The surface covered by this 63-residue minibinder consisted of a long loop and a neighbouring helix on its target, a TatD family hydrolase. Both carried a mixture of hydrophobic and charged side chains, and the binder met them with two helices and their connecting loop.

Target: MTEGFVDIHTHHPKPGVLSPKTAGVHPWDAGKDLPLPDFTACDIIGETGLDFAADVDRTAQETLFRLHLDAAERLCRPVVLHVVRSFEPVMKILAEYRGLSGVVFHGFVGSVPQAERCWKAGYYLSFGERSLRSAKTREVIARSPSTLIFCETDDNPDCDIADIFCEVAALRGMSVEELREQTAENYKNLIP

Starting binder: QSLPERIRELKRELEELLAENSGKITILEAIFFYAFMRAARNDEGLFKEAEEEFEKLKERLAQ

Predicted structure:
Amino acid sequence: MTEGFVDIHTHHPKPGVLSPKTAGVHPWDAGKDLPLPDFTACDIIGETGLDFAADVDRTAQETLFRLHLDAAERLCRPVVLHVVRSFEPVMKILAEYRGLSGVVFHGFVGSVPQAERCWKAGYYLSFGERSLRSAKTREVIARSPSTLIFCETDDNPDCDIADIFCEVAALRGMSVEELREQTAENYKNLIP
Amino acid sequence: QSLPERIRELKRELEELLAENSGKITILEAIFFYAFMRAARNDEGLFKEAEEEFEKLKERLAQ
């Protein structure tokens, strides 16, 4: 039986909700003079990726992203990705890495063609409040392979993961309990 | 040894230093070395400069 809801990406972990520990440097921080975290002290490497809407040097972000992917391959850890106005560059860089144990696009907002490319590569998509506000992304939720889906609350402490599950399950024509069981299995496959 | 092989070895050494020296290497230092090694992929002279800077990093971490 499940251990409760999985919230794959949150800055506000809650009792009774299963969420992974992360270690990583957000792309917003690529220009900062701060120590690197200990990548061995995590379940998932991240939040990493690219944000081309941010006022942060793009080459520095790309270098930092590759640094995280190198660590993830070496340590056999999955990655959780921040992808803003950078889908194509992210997919191009990910294609350089054939030994990643798992890839999660957090807070996915995008089109069915974009999602199909992710699914073909075996990447997970995680859906939260912003995903649910997007009509095209609601179609992605409905069409997602059950083995490649997660839910999340991200940085909203007032968001209840159960409400995200309710909306996602409804879009998928399944019960909340079925979705909870499936996402718990997905989590065990991602983080064995 | 070919240049690609030598870059692969230097990158492996950098990754080992990062793992052994958690908290002593900054984001900017790590980005610098990764970018330097990528720029050196097709440039023997840049690769030699990257090796020299890497030795300085190792000396600093040994202090």
């Amino acid at each position: 039986m499940t251990e409760g809801f999985v919230d794959i990406h949150t800055h506000h972990p809650k009792p009774g909700v299963l969420s992974p520990k992360t270690a990583g440097v957000h792309p917003w921080d690529a220009g900062k003079d701060l120590p690197l975290p200990d990548f061995t002290a995590c379940d998932i490497i991240g939040e990493t990726g690219l944000d081309f809407a941010a006022d942060v040097d793009r080459t520095a972000q790309e270098t930092l992203f590759r640094l995280h992917l190198d660590a993830a391959e070496r340590l056999c850890r999955p990655v959780v990705l921040h992808v803003v106005r950078s889908f194509e560059p992210v997919m191009k860089i990910l294609a350089e890495y054939r030994g990643l144990s798992g890839v999660v696009f957090h807070g996915f907002v995008g089109s069915v063609p974009q999602a199909e490319r992710c699914w073909k590569a075996g990447y997970y998509l995680s859906f939260g409040e912003r995903s649910l506000r997007s009509a095209k992304t609601r179609e992605v939720i409905a069409r997602s392979p059950s083995t490649l889906i997660f839910c999340e609350t991200d940085d909203n402490p007032d968001c209840d993961i159960a409400d995200i599950f309710c909306e996602v399950a409804a879009l998928r024509g399944m019960s909340v309990e079925e979705l909870r069981e499936q996402t718990a299995e997905n989590y065990k496959n991602l983080i064995p | 040894q070919s240049l690609p092989e030598r870059i692969r070895e230097l990158k492996r050494e950098l990754e080992e230093l990062l793992a052994e020296n958690s908290g002593k290497i900054t984001i900017l230092e790590a980005i610098f070395f990764y970018a330097f090694m990528r720029a050196a992929r097709n440039d023997e002279g840049l690769f030699k400069e990257a090796e020299e800077e890497f030795e300085k990093l190792k000396e600093r971490l040994a202090q």

All structures and binding effects described here were computed, not measured. Each candidate was made from the template, meaning the best design so far.

## Candidate 1: A19L, I25A, Y34D, R38G

Binder A19 had no stable contact, while I25 formed a backbone hydrogen bond with target L36, and Y34 and R38 rested against target L67 and R66, respectively. Predicted binding was reduced. The backbone bond survived and L19 reached target F39, A71 and R74, but D34 touched only target T63 and G38 nothing. Lost packing along the second helix may have outweighed any gain.

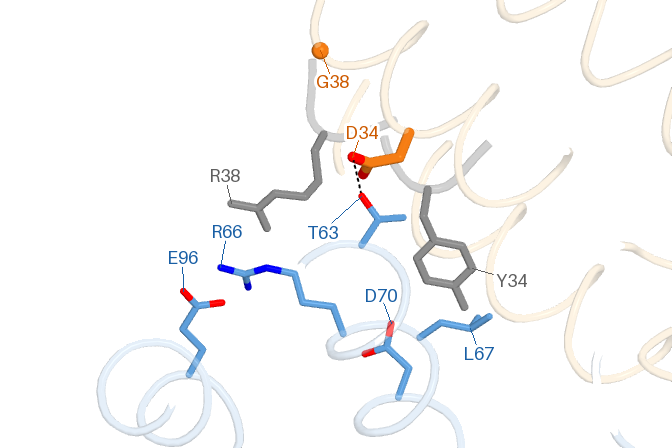
Y34D and R38G near target R66 and L67, with old side chains gray, new ones orange and target residues blue. Dashes in these pictures mark polar contacts in a single prediction; the text counts only contacts that most of the models share.

## Candidate 2: I27V

Binder I27, opening the second helix, lay against target V25, A30 and L34, bonding backbone to backbone with the last. The mutation was predicted to be neutral and was not retained. Valine preserved these contacts, suggesting that a slightly smaller branched hydrophobe sufficed.

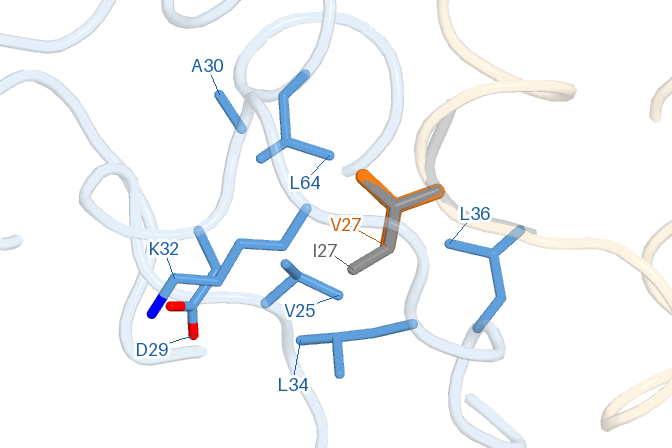
I27V beside target V25, A30 and L34.

## Candidate 3: T26K

In the binder's loop, T26 hydrogen-bonded to target D33 and touched target L34. Predicted binding was essentially unchanged, and the template stood. Lysine formed a salt bridge with target D33 and lay along L34 and P35, probably exchanging one polar interaction for another of similar worth.

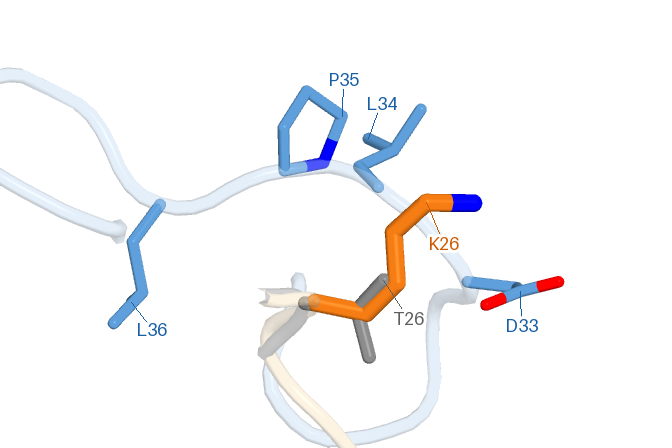
T26K beside target D33, L34 and P35.

## Candidate 4: I25Y, I27D, I31L, Y34L

Binder I25 and I27 held the target's loop, I31 touched target A30, T63 and L64, and Y34 met target L67. This candidate was a far poorer predicted binder. It could not be placed reliably, so its contacts were unknown. Putting aspartate in a hydrophobic site was a plausible cause, though not an isolated one.

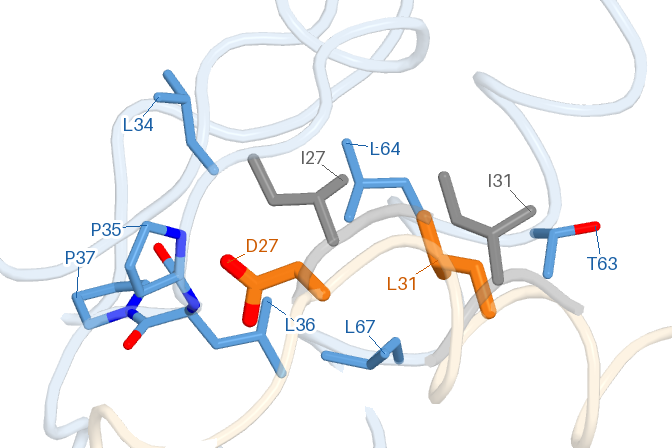
I27D and I31L overlaid on the template's pose, near target L34, L36 and L64.

## Candidate 5: S22V, I27V, I31T, Y34N

Binder S22 touched target D38, while I27, I31 and Y34 spanned the target's loop and helix. Together the mutations were predicted to diminish binding. V22 kept its partner, but V27 lost target V25 and A30, T31 brought a hydroxyl beside target L64 and L67, and N34 only grazed the surface. Since I27V alone had been tolerated, the smaller polar residues at 31 and 34 were likelier causes.

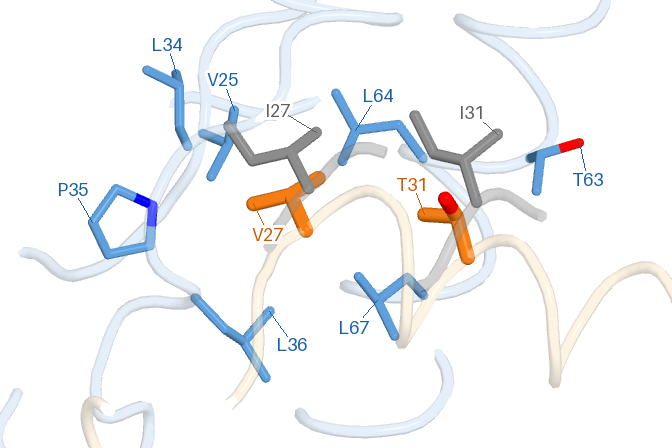
I27V and I31T near target L34, L36, L64 and L67.

## Candidate 6: A19L

Binder A19, on the first helix, made no lasting contact with the target. Leucine there was predicted to boost binding greatly, and this candidate became the template. L19 nestled against target F39, R74 and L75, apparently filling a hydrophobic recess beyond alanine's reach. Binder E16 also gained a salt bridge with target R74, and L18 reached target L67. In candidate 1, the accompanying mutations had evidently masked this benefit.

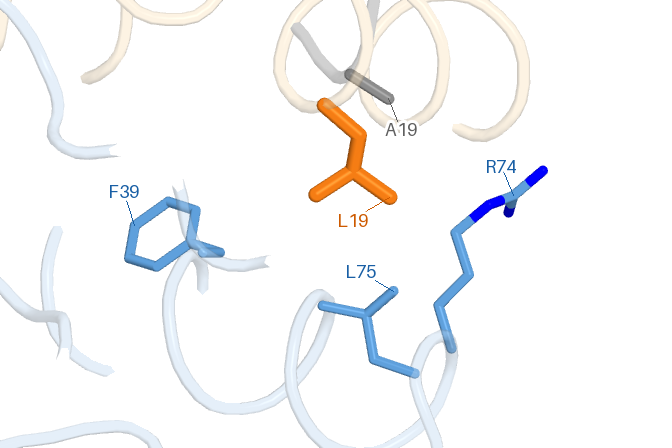
A19L beside target F39, R74 and L75.

## Candidate 7: E16W, L18K, L19P, I31F

Binder E16 paired with target R74, L18 touched target L36 and L67, L19 occupied the recess, and I31 met target A30, T63 and L64. The set was predicted to be strongly deleterious. W16 and P19 instead touched target L36 and T40, K18 lost contact, and F31 met target A60 and T63. Proline may have distorted the first helix, compounding the loss of two leucines.

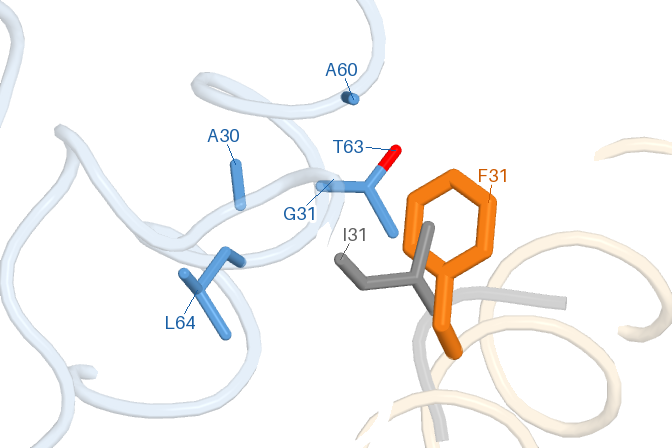
I31F near target A60, T63 and L64.

## Candidate 8: E15R, E16Q, I27Q, L28S

Both binder glutamates formed salt bridges with target R74; I27 touched target V25 and L34, and L28 target G31 and K32. Predicted binding was sharply reduced. No dependable arrangement of the complex emerged, leaving no contacts to explain the result. Polar residues at 27 and 28 may have suited the target's loop poorly.

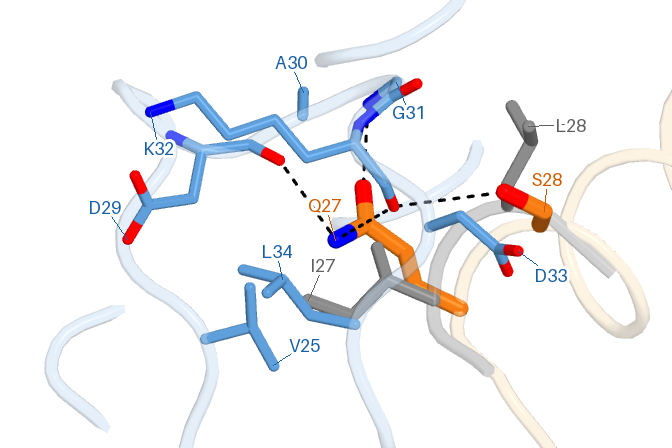
I27Q and L28S near target V25, G31, K32 and L34.

## Candidate 9: K11R, T26W, L28Q, A30M

Binder K11 paired with target D70, while T26, L28 and A30 lined the target's loop from G31 to L36. The combination was predicted to be harmful. R11 and Q28 added hydrogen bonds and M30 still touched target L36, but W26 lacked threonine's bond to target D33. Binder L18 also lost target L67, and I31 lost target A30 and L64. The new polar bonds perhaps could not repay these losses.

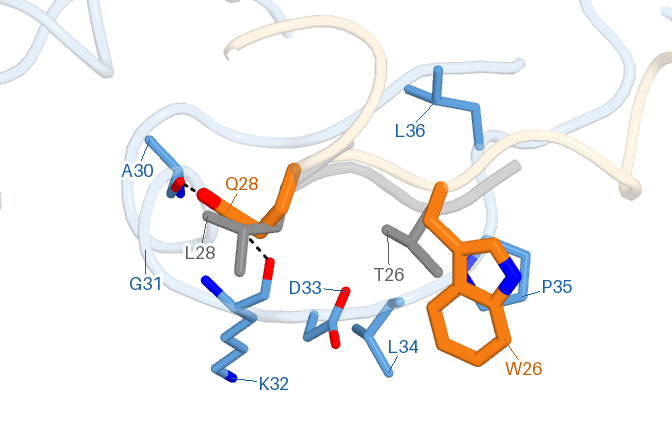
L28Q and T26W along the target's loop from A30 to L36.

## Candidate 10: S22K

In this template, binder S22 merely brushed target L36, P37 and D38. Lysine made it a poorer predicted binder, despite a new salt bridge to target D38 and a hydrogen bond to target T40. The contacts did not explain this, although exposed charge pairs often contribute little in water.

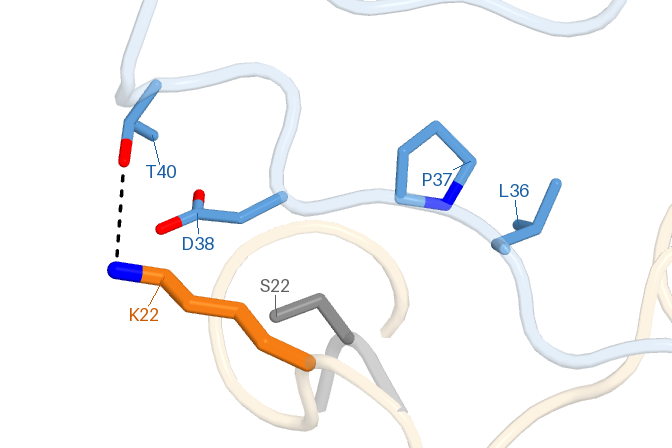
S22K near target D38 and T40.

## Candidate 11: L19K

Binder L19 sat among target F39, R74 and L75. Replacing it was predicted to diminish binding severely. Lysine touched target T40 instead and placed its positive charge near target R74, whose salt bridge with binder E16 disappeared. Repulsion and lost hydrophobic burial probably both contributed.

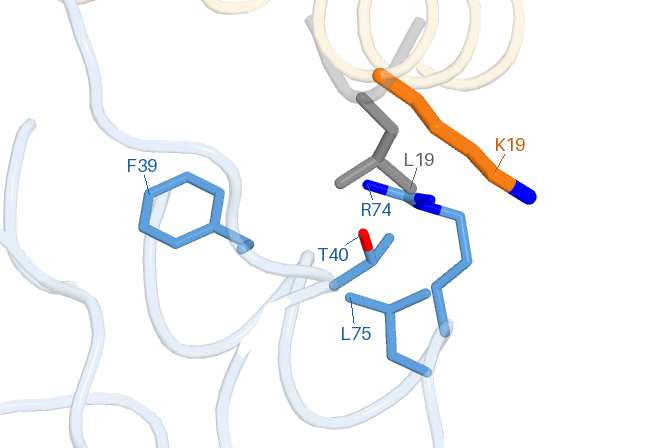
L19K near target F39, T40, R74 and L75.

## Candidate 12: I7A, E15M, L28V, I31V

Binder I7 had no regular partner, and E15 paired with target R74 but lay against the like-charged D70. L28 touched target G31 and K32, and I31 target A30, T63 and L64. Predicted binding was improved, and all four mutations entered the template. A7 remained out of contact, M15 lay across target L67, D70 and A71, V28 added target D33, and V31 exchanged target A30 for A60. Replacing charge repulsion with nonpolar packing at 15 may have helped, but no mutation could be credited alone.

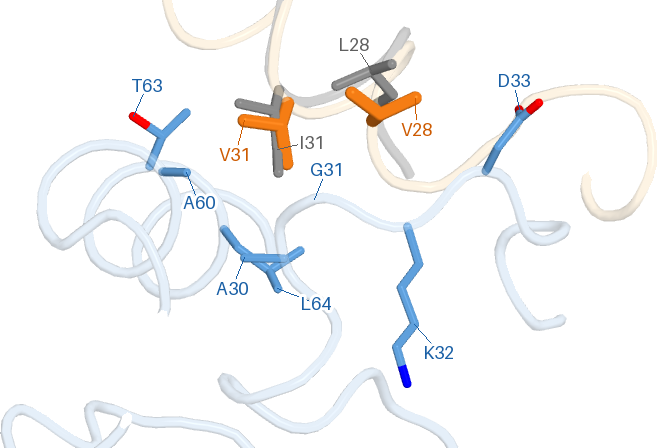
I31V and L28V near target K32, D33, A60, T63 and L64.

## Candidate 13: M15I, T26V, I27M, V31G

Binder M15 and V31 rested on the target's helix, while T26 and I27 engaged its loop. These mutations were predicted to be very harmful. M27 retained most of its contacts, but I15 kept only target D70, V26 lost the hydrogen bond to target D33, and G31 scarcely reached the helix. Binder V28 also lost its backbone bond to target K32. Several losses probably added up.

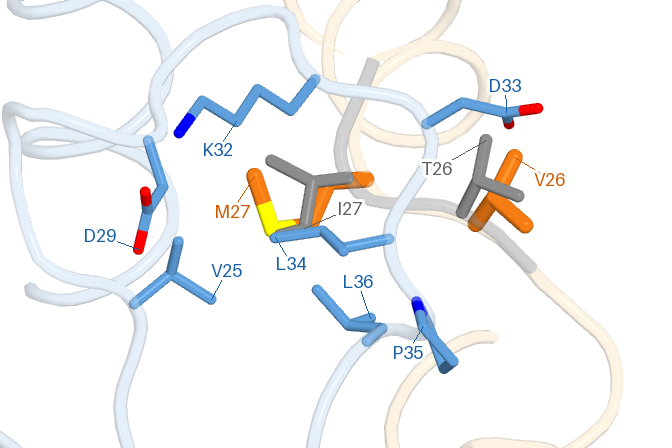
I27M and T26V near target V25, D33 and L34.

## Candidate 14: S22G, G23E, V28K, Y34H

Binder S22 touched target D38, and G23 and V28 made backbone bonds with target L36 and K32. Y34 lay on the target's helix, hydrogen-bonded to its D70. The changes were predicted to be harmless but offered no advantage, so the template stayed. G22 took over the bond to target L36, K28 kept its backbone bond, and H34 preserved the bond to target D70 and most of tyrosine's packing. Conserving these interactions likely explained the tolerance.

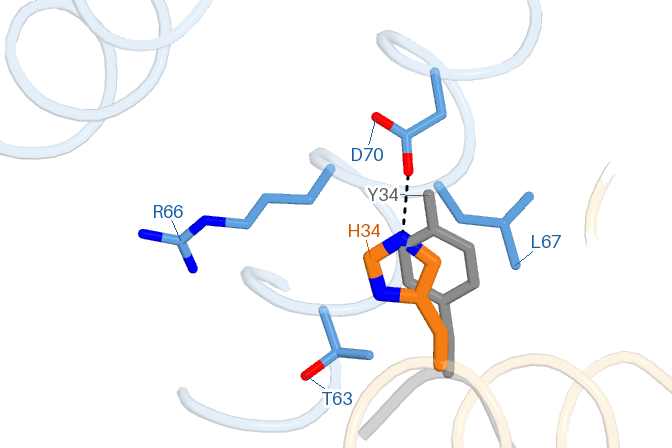
Y34H beside target T63, R66, L67 and D70.

## Candidate 15: M15D

Binder M15 covered target L67, D70 and A71. Aspartate was predicted to be deleterious. It gave up that packing and set a negative charge near target D70, supporting the inference that this site preferred a long, uncharged side chain.

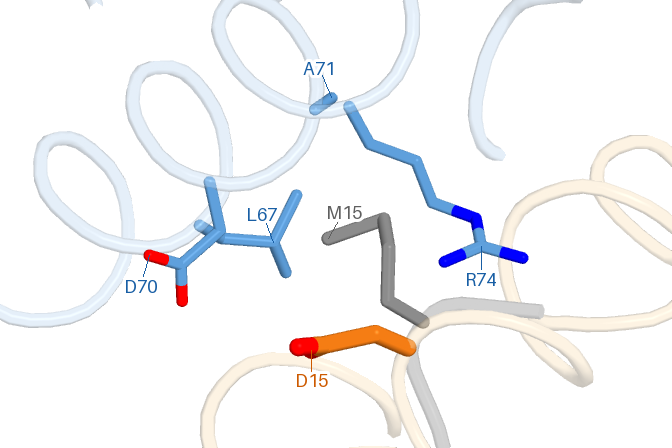
M15D near target L67, D70, A71 and R74.

## What the predictions favored

Candidate 12 was the best overall and a far better predicted binder than the starting design, with a confidently modelled interface. It carried I7A, E15M, A19L, L28V and I31V.

Final binder: QSLPERARELKRELMELLLENSGKITIVEAVFFYAFMRAARNDEGLFKEAEEEFEKLKERLAQ

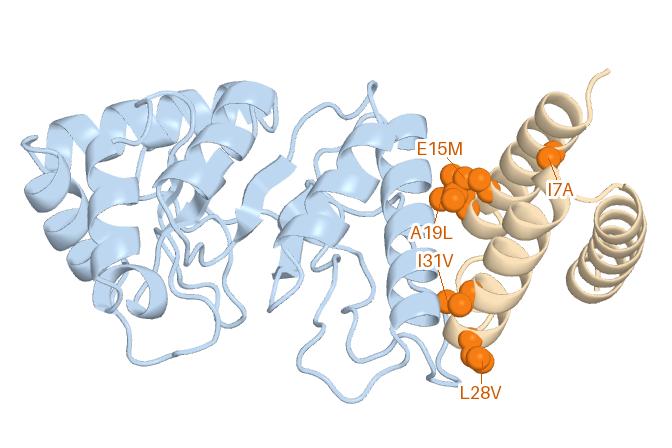
The whole final complex, with the target pale blue, the binder pale orange and mutated side chains as orange spheres.

The predictions most clearly favored leucine at binder position 19, against target F39, R74 and L75. They also favored methionine over aspartate at 15 and accepted either isoleucine or valine at 27. Evidence from combined mutations, and thus less certain, pointed to leucine at 18, a branched hydrophobe at 31, and a hydrogen-bonding ring such as tyrosine or histidine at 34. Backbone bonds to target K32, L34 and L36 and salt bridges from binder K11 and E16 completed the modelled interface.

The predictions disfavored lysine at 19 or 22, along with combinations that put proline in the first helix, polar residues at 27, or small polar residues or glycine at 31 and 34. Overall, they rewarded covering the target's hydrophobic patches more than adding charge pairs around them.